Building a Minibinder Against a DUF4124 Domain-Containing Protein

The target is a DUF4124 domain-containing protein from Gammaproteobacteria bacterium SG8_31.

Target sequence: MRYRSSYFHLVVFVLLASFSSALQAEQEVYRWVDDDGVVHFADRPVDPRAQRTGLHFESTNPDSVQKRLMQRDYEENQAAASETEQAESAAIEATRRAEEARTRDLQCNAARERYQVYTTAPRLYETLPGGERRYLTENELAAAREEAQADVDKWCD

Starting binder sequence: NVYLEMFQHSQRLMARVGNGAGASRRVQIEIVKFVINQLEALLEQLKKNKYIKEGNDQAEKNKALMKEIEEYIKELKAEYEELKKELEEEEEEQ

Here is the predicted structure of the unmutated complex.
């Protein structure tokens, strides 16, 4: 903690606030957030940002107070880690779902484009390793068109 | 060209991952994995699209595109392994 700005503020306000909080049988807890976003708790308003929380603790047993504060910090850290892990899982799942939907759309578009080319061209060919064109026979063309149709059916609903 | 559009979409998604300041290493790994799978599926579609209509130079464009996709997949797989290594190092710094 122990933050250079917070240290300066703590020193100033310890002097201002020391007169009354220690004398009460019922101790109040004050809370403030420093410039680094760190939350502080104290038994008196040692910082101008300190606000009453409405909580109280047993000041006559300082070991018990320190033990409770350390246990609370541990439990809060465990809860925050769990929330972060759950948020990451949800973000991954949302991304996976959105990209799966986009993948289906893109596959459908590709299948439709191939089907359109195969069904509107009077002839199709492939390029052989030597650069020659081999034109499909009528049976091969019919089979290629059927395969293109099946691919559309697969990806487009 | 739908195949080029699919490739460019994957590249734009990867650009967003690289610029995602708030994305954890684990999220980056999963997104890179999705992009690799998407590109491999695109490559399979290009392999099915092997027949060409007369008067169209699309075959040469598709051939060049397939090479670009294959090279990009290699780059992404290397990035995927680097991210996994970085995640392991982060988890060991406990």
């Amino acid at each position: 903690m122990r933050y250079r700005s917070s240290y300066f503020h703590l020193v100033v306000f310890v002097l201002l606030a020391s007169f009354s909080s220690a004398l009460q049988a019922e101790q109040e807890v004050y809370r403030w957030v420093d410039d680094d976003g760190v939350v502080h708790f104290a038994d008196r308003p040692v910082d101008p940002r300190a606000q009453r929380t409405g909580l109280h603790f047993e000041s006559t047993n300082p070991d018990s107070v320190q033990k409770r504060l350390m246990q609370r910090d541990y439990e809060e850290n465990q809860a925050a880690a769990s929330e972060t892990e759950q948020a990451e899982s949800a973000a991954i799942e949302a991304t996976r779902r959105a990209e799966e939907a986009r993948t289906r759309d893109l596959q459908c578009n590709a299948a439709r484009e191939r089907y359109q080319v195969y069904t509107t061209a009077p002839r199709l060919y492939e390029t052989l390793p030597g650069g020659e064109r081999r034109y499909l026979t009528e049976n091969e063309l019919a089979a290629a068109r059927e395969e293109a149709q099946a691919d559309v059916d697969k990806w487009c609903d | 060209n739908v195949y080029l559009e699919m490739f460019q979409h994957s590249q734009r998604l990867m650009a967003r991952v690289g610029n995602g300041a708030g994305a954890s290493r684990r999220v980056q790994i999963e997104i890179v994995k999705f992009v690799i799978n998407q590109l491999e599926a695109l490559l399979e579609q290009l392999k099915k699209n092997k027949y060409i209509k007369e008067g169209n130079d699309q075959a040469e464009k598709n051939k060049a595109l397939m090479k670009e996709i294959e090279e990009y997949i290699k780059e992404l797989k290397a990035e995927y392994e680097e991210l996994k290594k970085e995640l392991e190092e982060e988890e060991e710094e406990q």

The structures and the binding effects described here are all computed from models, and none has been tested by experiment.

The first variant carries Ala41→Gly + Ile52→Val + Glu54→Pro. In the parent, Ala41, on the binder's second helix, lightly touches target Gln107. In the loop that follows, Ile52 packs on target Tyr125 and pairs with it backbone to backbone, while Glu54 forms salt bridges with target Arg123 and Arg133 and a hydrogen bond to Tyr135. For this binder, the three edits together are predicted to be binding-neutral, and the parent is kept. Gly41 and Val52 retain the old contacts, whereas Pro54 only packs on Tyr125. The contacts do not explain why losing two salt bridges costs so little.

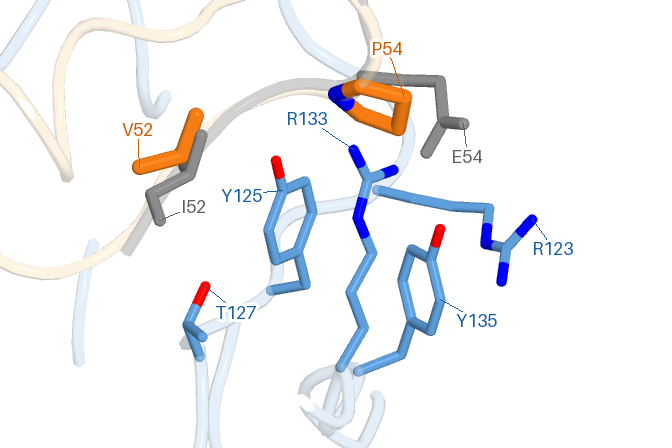
Binder edits Glu54→Pro and Ile52→Val near target Arg123, Tyr125 and Arg133, with the old side chains gray, the new ones orange and the target's residues blue. The close-ups each come from a single predicted structure, whose polar contacts are dashed; the discussion ignores those that don't recur across predictions.

The next variant combines Glu30→Ala + Lys48→Pro, both on helix 2. Glu30 packs on target Ile92. Lys48 forms a salt bridge with target Asp151, and its backbone hydrogen-bonds to Arg114 and Tyr118. When introduced into this binder, this pair is predicted to impair binding to the target severely, so the parent stays. The model no longer places either residue reliably, and no new contacts can be read. Proline's lack of a backbone N–H and of a positive charge probably contributes, though the pair was not separated.

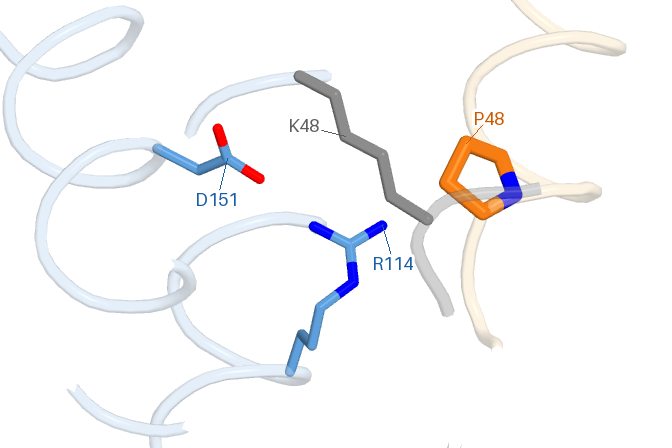
Binder edit Lys48→Pro near target Arg114 and Asp151.

Val2→Tyr + Asn49→His follows. Val2, near the start of helix 1, packs on target Asn109 and Ala110; Asn49, in the loop after helix 2, packs on target Arg114. It seems that this pair, when placed in the parent, is favorable to predicted binding, and both edits are carried forward. Tyr2 and His49 touch the same target residues as before, while the binder shifts and its Leu42 now packs on target Leu106. A likely reason is that the larger, aromatic Tyr2 covers more surface, but His49 could share the credit.

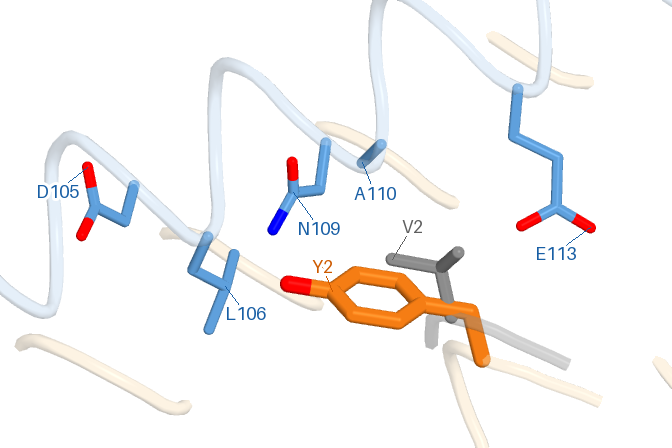
Binder edit Val2→Tyr near target Leu106, Asn109, Ala110 and Glu113.

The next variant carries Tyr3→Phe + Met6→Gly + Ala41→Ile + Ile52→Tyr. Tyr3 lightly touches target Ala110, Met6 packs on Leu106, Ala41 grazes Thr103, Leu106 and Gln107, and Ile52 packs on Tyr125. For this binder, the set is predicted to help binding, and all four edits join the parent. Phe3 now packs on Ala110, Ile41 reaches target Trp155, and Tyr52 keeps both the packing and the backbone pairing at Tyr125. Gly6 retains only a slight contact. Added nonpolar and aromatic surface may outweigh the loss of Met6, but no single edit is isolated.

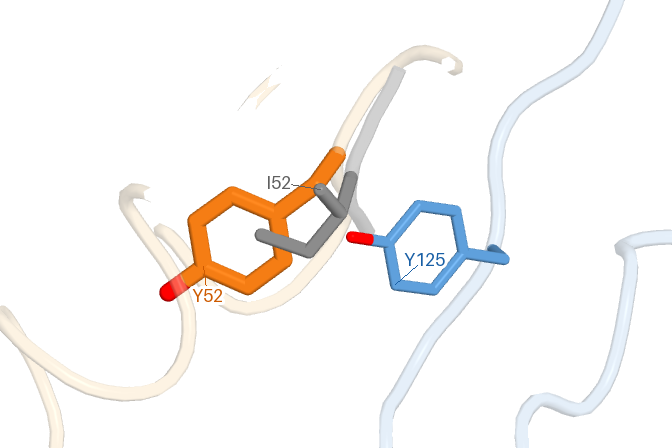
Binder edit Ile52→Tyr near target Tyr125.

Phe3→Trp + Tyr51→Phe comes next. Phe3 packs on target Ala110. Tyr51, in the loop, packs on target Tyr118, Leu124, Glu126, Leu136 and Ala144, and its backbone hydrogen-bonds to Tyr118. When introduced into this binder, the pair is predicted to impair binding to the target, and the parent is kept. Both new residues make the same listed contacts as the old ones, so the contacts leave the drop unexplained.

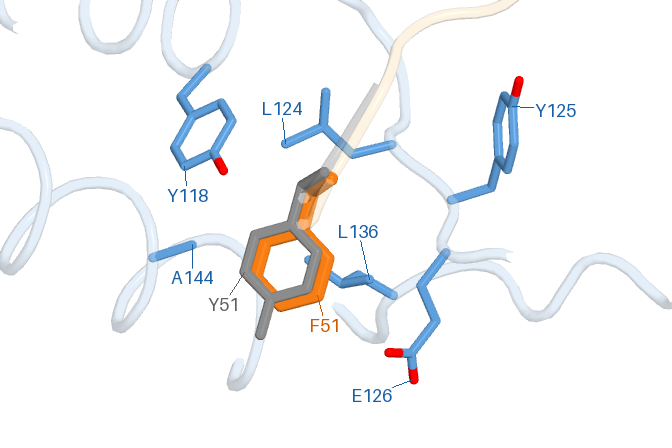
Binder edit Tyr51→Phe near target Tyr118, Leu124, Glu126, Leu136 and Ala144.

Leu13→Met + Leu42→Thr + Lys48→Val + Tyr51→Asp is tried next. Leu13 packs on target Glu99, Leu42 lightly touches Leu106 and Gln107, Lys48 bridges to Asp151, and Tyr51 fills the pocket just described. It seems that these edits, when placed in the parent, are strongly unfavorable to predicted binding; none is kept. Met13 holds its contact, Thr42 keeps only a trace, Val48 loses Asp151, and Asp51 merely grazes Tyr118. Replacing a large aromatic ring with a small charged group is a plausible main cause, though not a proven one.

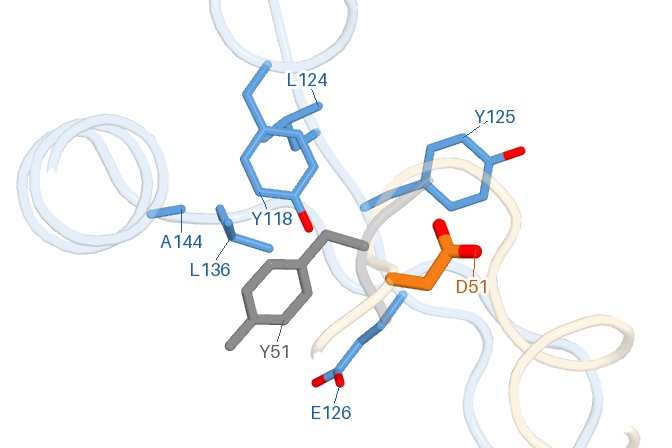
Binder edit Tyr51→Asp near target Tyr118, Leu124, Glu126, Leu136 and Ala144.

Ala59→Gly + Glu90→Gln changes helix 3. Ala59 lightly touches target Tyr125 and Thr127, and Glu90 has no steady contact. For this binder, the pair is predicted to hinder binding, and the parent stays. Gly59 loses its slight contact and Gln90 gains none. Binder Ile31 and Ile41 also lose their packing on target Thr95 and Trp155, but nothing shows which edit is responsible.

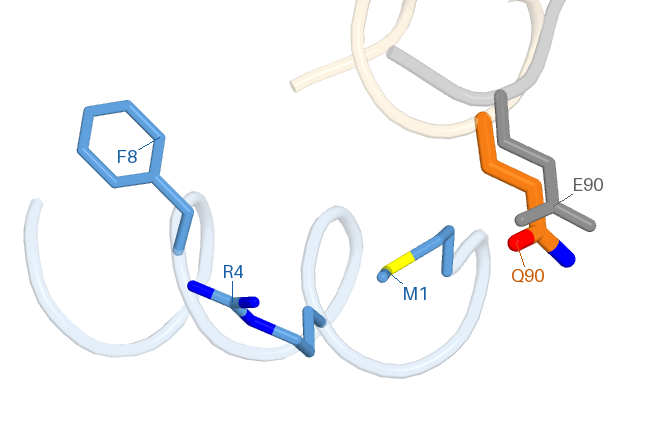
Binder edit Glu90→Gln, with target Met1, Arg4 and Phe8 drawn.

Glu5→Val + Gln45→Leu + Lys53→Glu follows. Glu5 grazes target Leu106, Gln45 packs on Gln107 and Trp155, and Lys53, in the loop, packs on Val117. When introduced into this binder, the trio is predicted to impair binding to the target greatly, and the parent is kept. Val5 has no steady contact, while Leu45 packs on Leu106, Gln107 and Ala110. Glu53 gains a salt bridge with Arg123 but loses Val117. The new contacts look reasonable on paper, so they do not account for so large a fall.

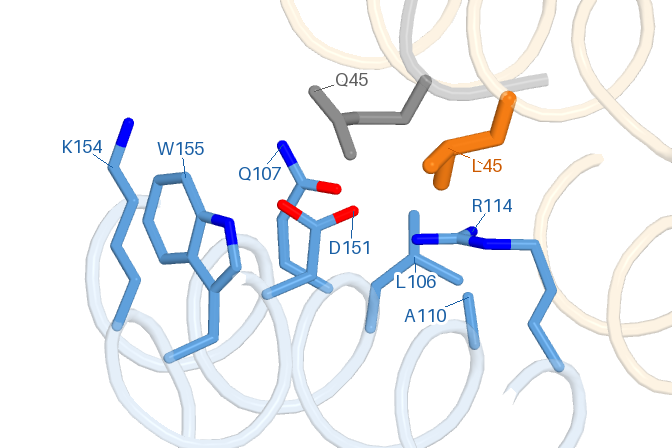
Binder edit Gln45→Leu near target Leu106, Gln107, Ala110 and Trp155.

The next variant has Tyr2→Pro + Gly22→Asn + Val27→Ser + Gln38→Glu. Tyr2 packs on target Leu106, Asn109 and Ala110; Gly22 touches nothing steadily; Val27 packs on Glu88 and Ile92; Gln38 hydrogen-bonds to Thr103. It seems that this set, when placed in the parent, is strongly unfavorable to predicted binding, and it is dropped. The binder settles elsewhere on the target: Pro2 meets Asp36, Ser27 hydrogen-bonds to the backbone of His56, and Glu38 bridges to Arg31. Losing the aromatic Tyr2 and nonpolar Val27 together may weaken the original site.

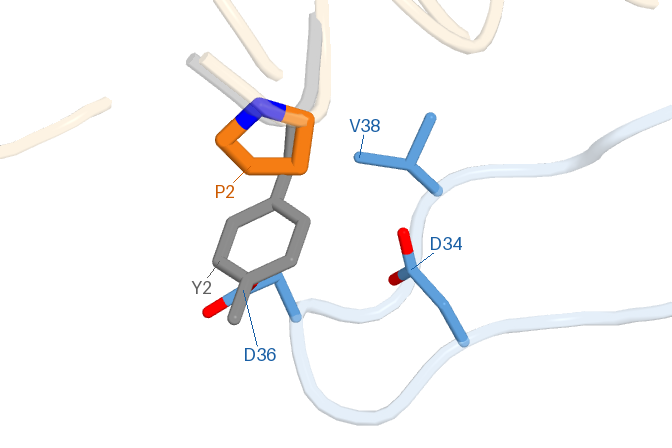
Binder edit Tyr2→Pro near target Asp34, Asp36 and Val38, with the old binder laid onto the new pose.

His9→Glu + Tyr52→Leu is next. His9, on helix 1, hydrogen-bonds to target Glu99 and Arg102 and packs on both; Tyr52 sits against Tyr125. For this binder, the pair is predicted to hinder binding, and the parent is unchanged. Glu9 still packs on Arg102 but lies close to Glu99, and Leu52 keeps the contacts at Tyr125. Repulsion between the two negative charges is a likely contributor.

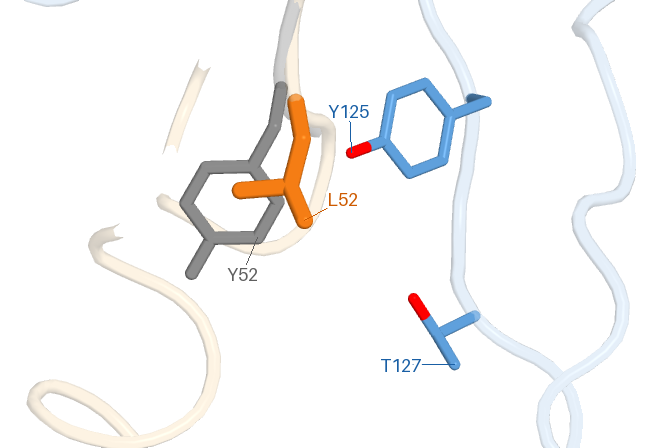
Binder edit Tyr52→Leu near target Tyr125 and Thr127.

Phe34→Ile + His49→Asn + Tyr51→Phe + Lys53→Phe follows. Phe34, on helix 2, packs on target Arg96, Glu99 and Glu100; His49 packs on Arg114; Tyr51 and Lys53 hold their loop contacts. When introduced into this binder, the set is predicted to have no real effect on binding to the target, and the parent stays. Ile34 gives up Glu100, Asn49 hydrogen-bonds to Arg114, Phe51 keeps its packing without the backbone bond, and Phe53 adds Ala121 to Val117. Gains and losses may simply offset each other.

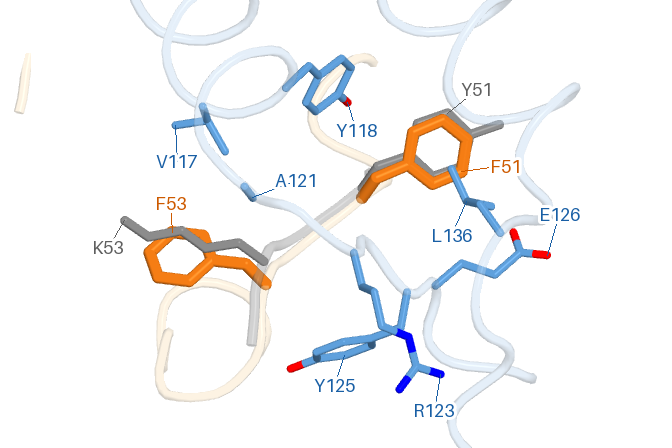
Binder edits Tyr51→Phe and Lys53→Phe near target Val117, Tyr118, Ala121 and Leu136.

Tyr2→Ile + His49→Asn + Tyr52→Ile + Lys53→Ile is tried next. Tyr2 packs on target Leu106, Asn109 and Ala110, His49 on Arg114, Tyr52 on Tyr125 and Lys53 on Val117. It seems that this set, when placed in the parent, is unfavorable to predicted binding, and none of it is retained. Ile2 loses Leu106, Asn49 hydrogen-bonds to Arg114, Ile52 keeps Tyr125, and Ile53 adds Ala121. The loss of two aromatic rings, at positions 2 and 52, may explain the decline.

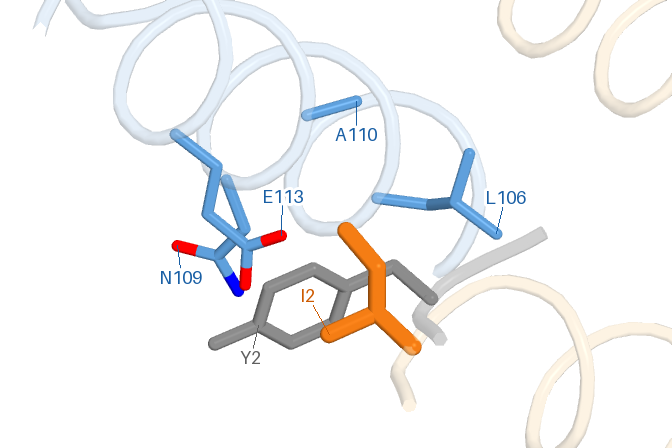
Binder edit Tyr2→Ile near target Leu106, Asn109, Ala110 and Glu113.

Gln45→Met + Lys48→Phe changes two helix 2 positions. Gln45 packs on target Gln107 and Trp155; Lys48 bridges to Asp151 but lies near the like-charged Lys154. For this binder, the pair is predicted to be binding-neutral, and the parent is kept. Met45 packs on Leu106 and Gln107, while Phe48 only grazes Arg114 and Asp151. Better nonpolar contact at 45 may compensate for the lost salt bridge at 48.

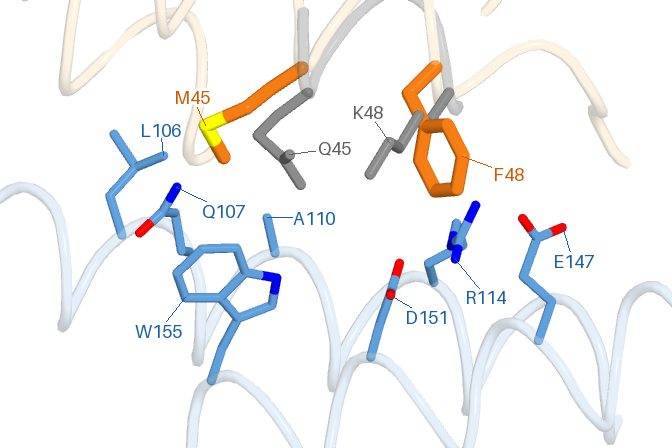
Binder edits Gln45→Met and Lys48→Phe near target Leu106, Gln107, Arg114 and Asp151.

Gly6→Glu + Phe34→Ile + Gln45→Leu comes next. Gly6 lightly touches target Leu106, Phe34 packs on Arg96, Glu99 and Glu100, and Gln45 packs on Gln107 and Trp155. When introduced into this binder, the trio is predicted to improve binding to the target, and all three edits enter the parent. Glu6 forms a salt bridge with Arg102 and packs on Leu106, Ile34 keeps Arg96 and Glu99, and Leu45 packs on Leu106, Gln107 and Ala110. Opposite charges at Arg102 and nonpolar contact at Leu106 are likely contributors, not separable here.

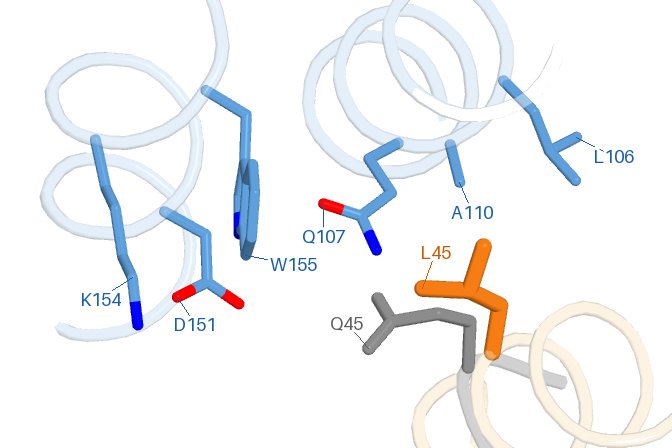
Binder edit Gln45→Leu near target Leu106, Gln107, Ala110 and Trp155.

Lys53→Tyr + Asn56→Asp changes the loop again. Lys53 packs on target Ala121, and Asn56 has no steady contact. It seems that this pair, when placed in the parent, is inconsequential for predicted binding, and the parent stands. Tyr53 still packs on Ala121 and Asp56 touches nothing steadily. The binder's Glu54 loses its salt bridge with Arg123, yet the contacts do not show why this matters so little.

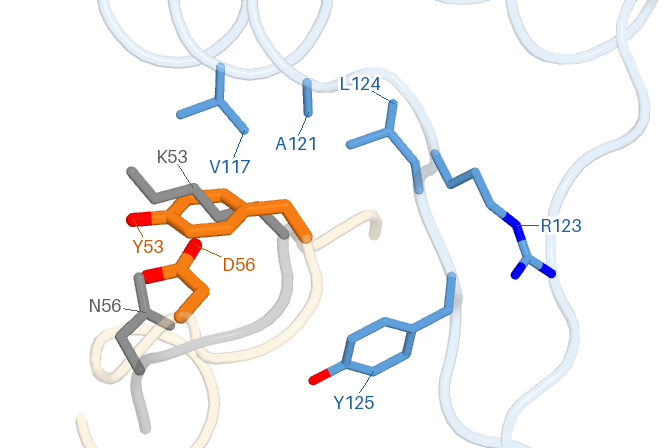
Binder edits Lys53→Tyr and Asn56→Asp near target Val117, Ala121, Arg123 and Tyr125.

The best design overall is therefore the variant that brought in Glu6, Ile34 and Leu45, on top of Tyr2, Phe3, Ile41, His49 and Tyr52. It is predicted to bind far better than the starting design.

Final binder sequence: NYFLEEFQHSQRLMARVGNGAGASRRVQIEIVKIVINQLEILLELLKKHKYYKEGNDQAEKNKALMKEIEEYIKELKAEYEELKKELEEEEEEQ

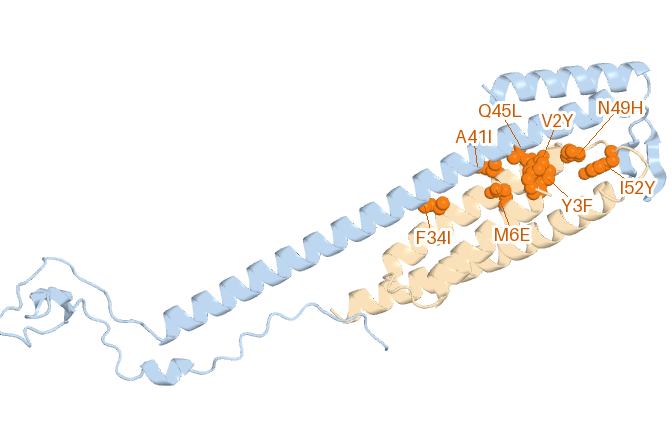
The whole final complex, with the target pale blue, the binder pale orange and the side chains that differ from the start shown as orange spheres.

The predictions favor a binder that lays nonpolar and aromatic side chains along the target helix around Leu106 and Ala110: Tyr at 2, Phe at 3, and Leu at 45. Leu45 also appears in a much poorer variant, so its value depends on its companions. Glu6 suits target Arg102, and His9 suits the neighboring Glu99 and Arg102, where a Glu at 9 risks repulsion. Ile is accepted at 34. In the loop, an aromatic residue at 51 fits the pocket lined by Tyr118, Leu124 and Leu136, with Phe tolerated in one variant, and Tyr is favored at 52 against Tyr125. Position 53 accepts Lys, Phe or Tyr, while position 49 gives no clear preference between His and Asn. The predictions advise against Pro at 2 or 48 and Asp at 51, although each was tried only alongside other edits. Salt bridges from Glu54 seem less critical, since variants that lose them can still hold level.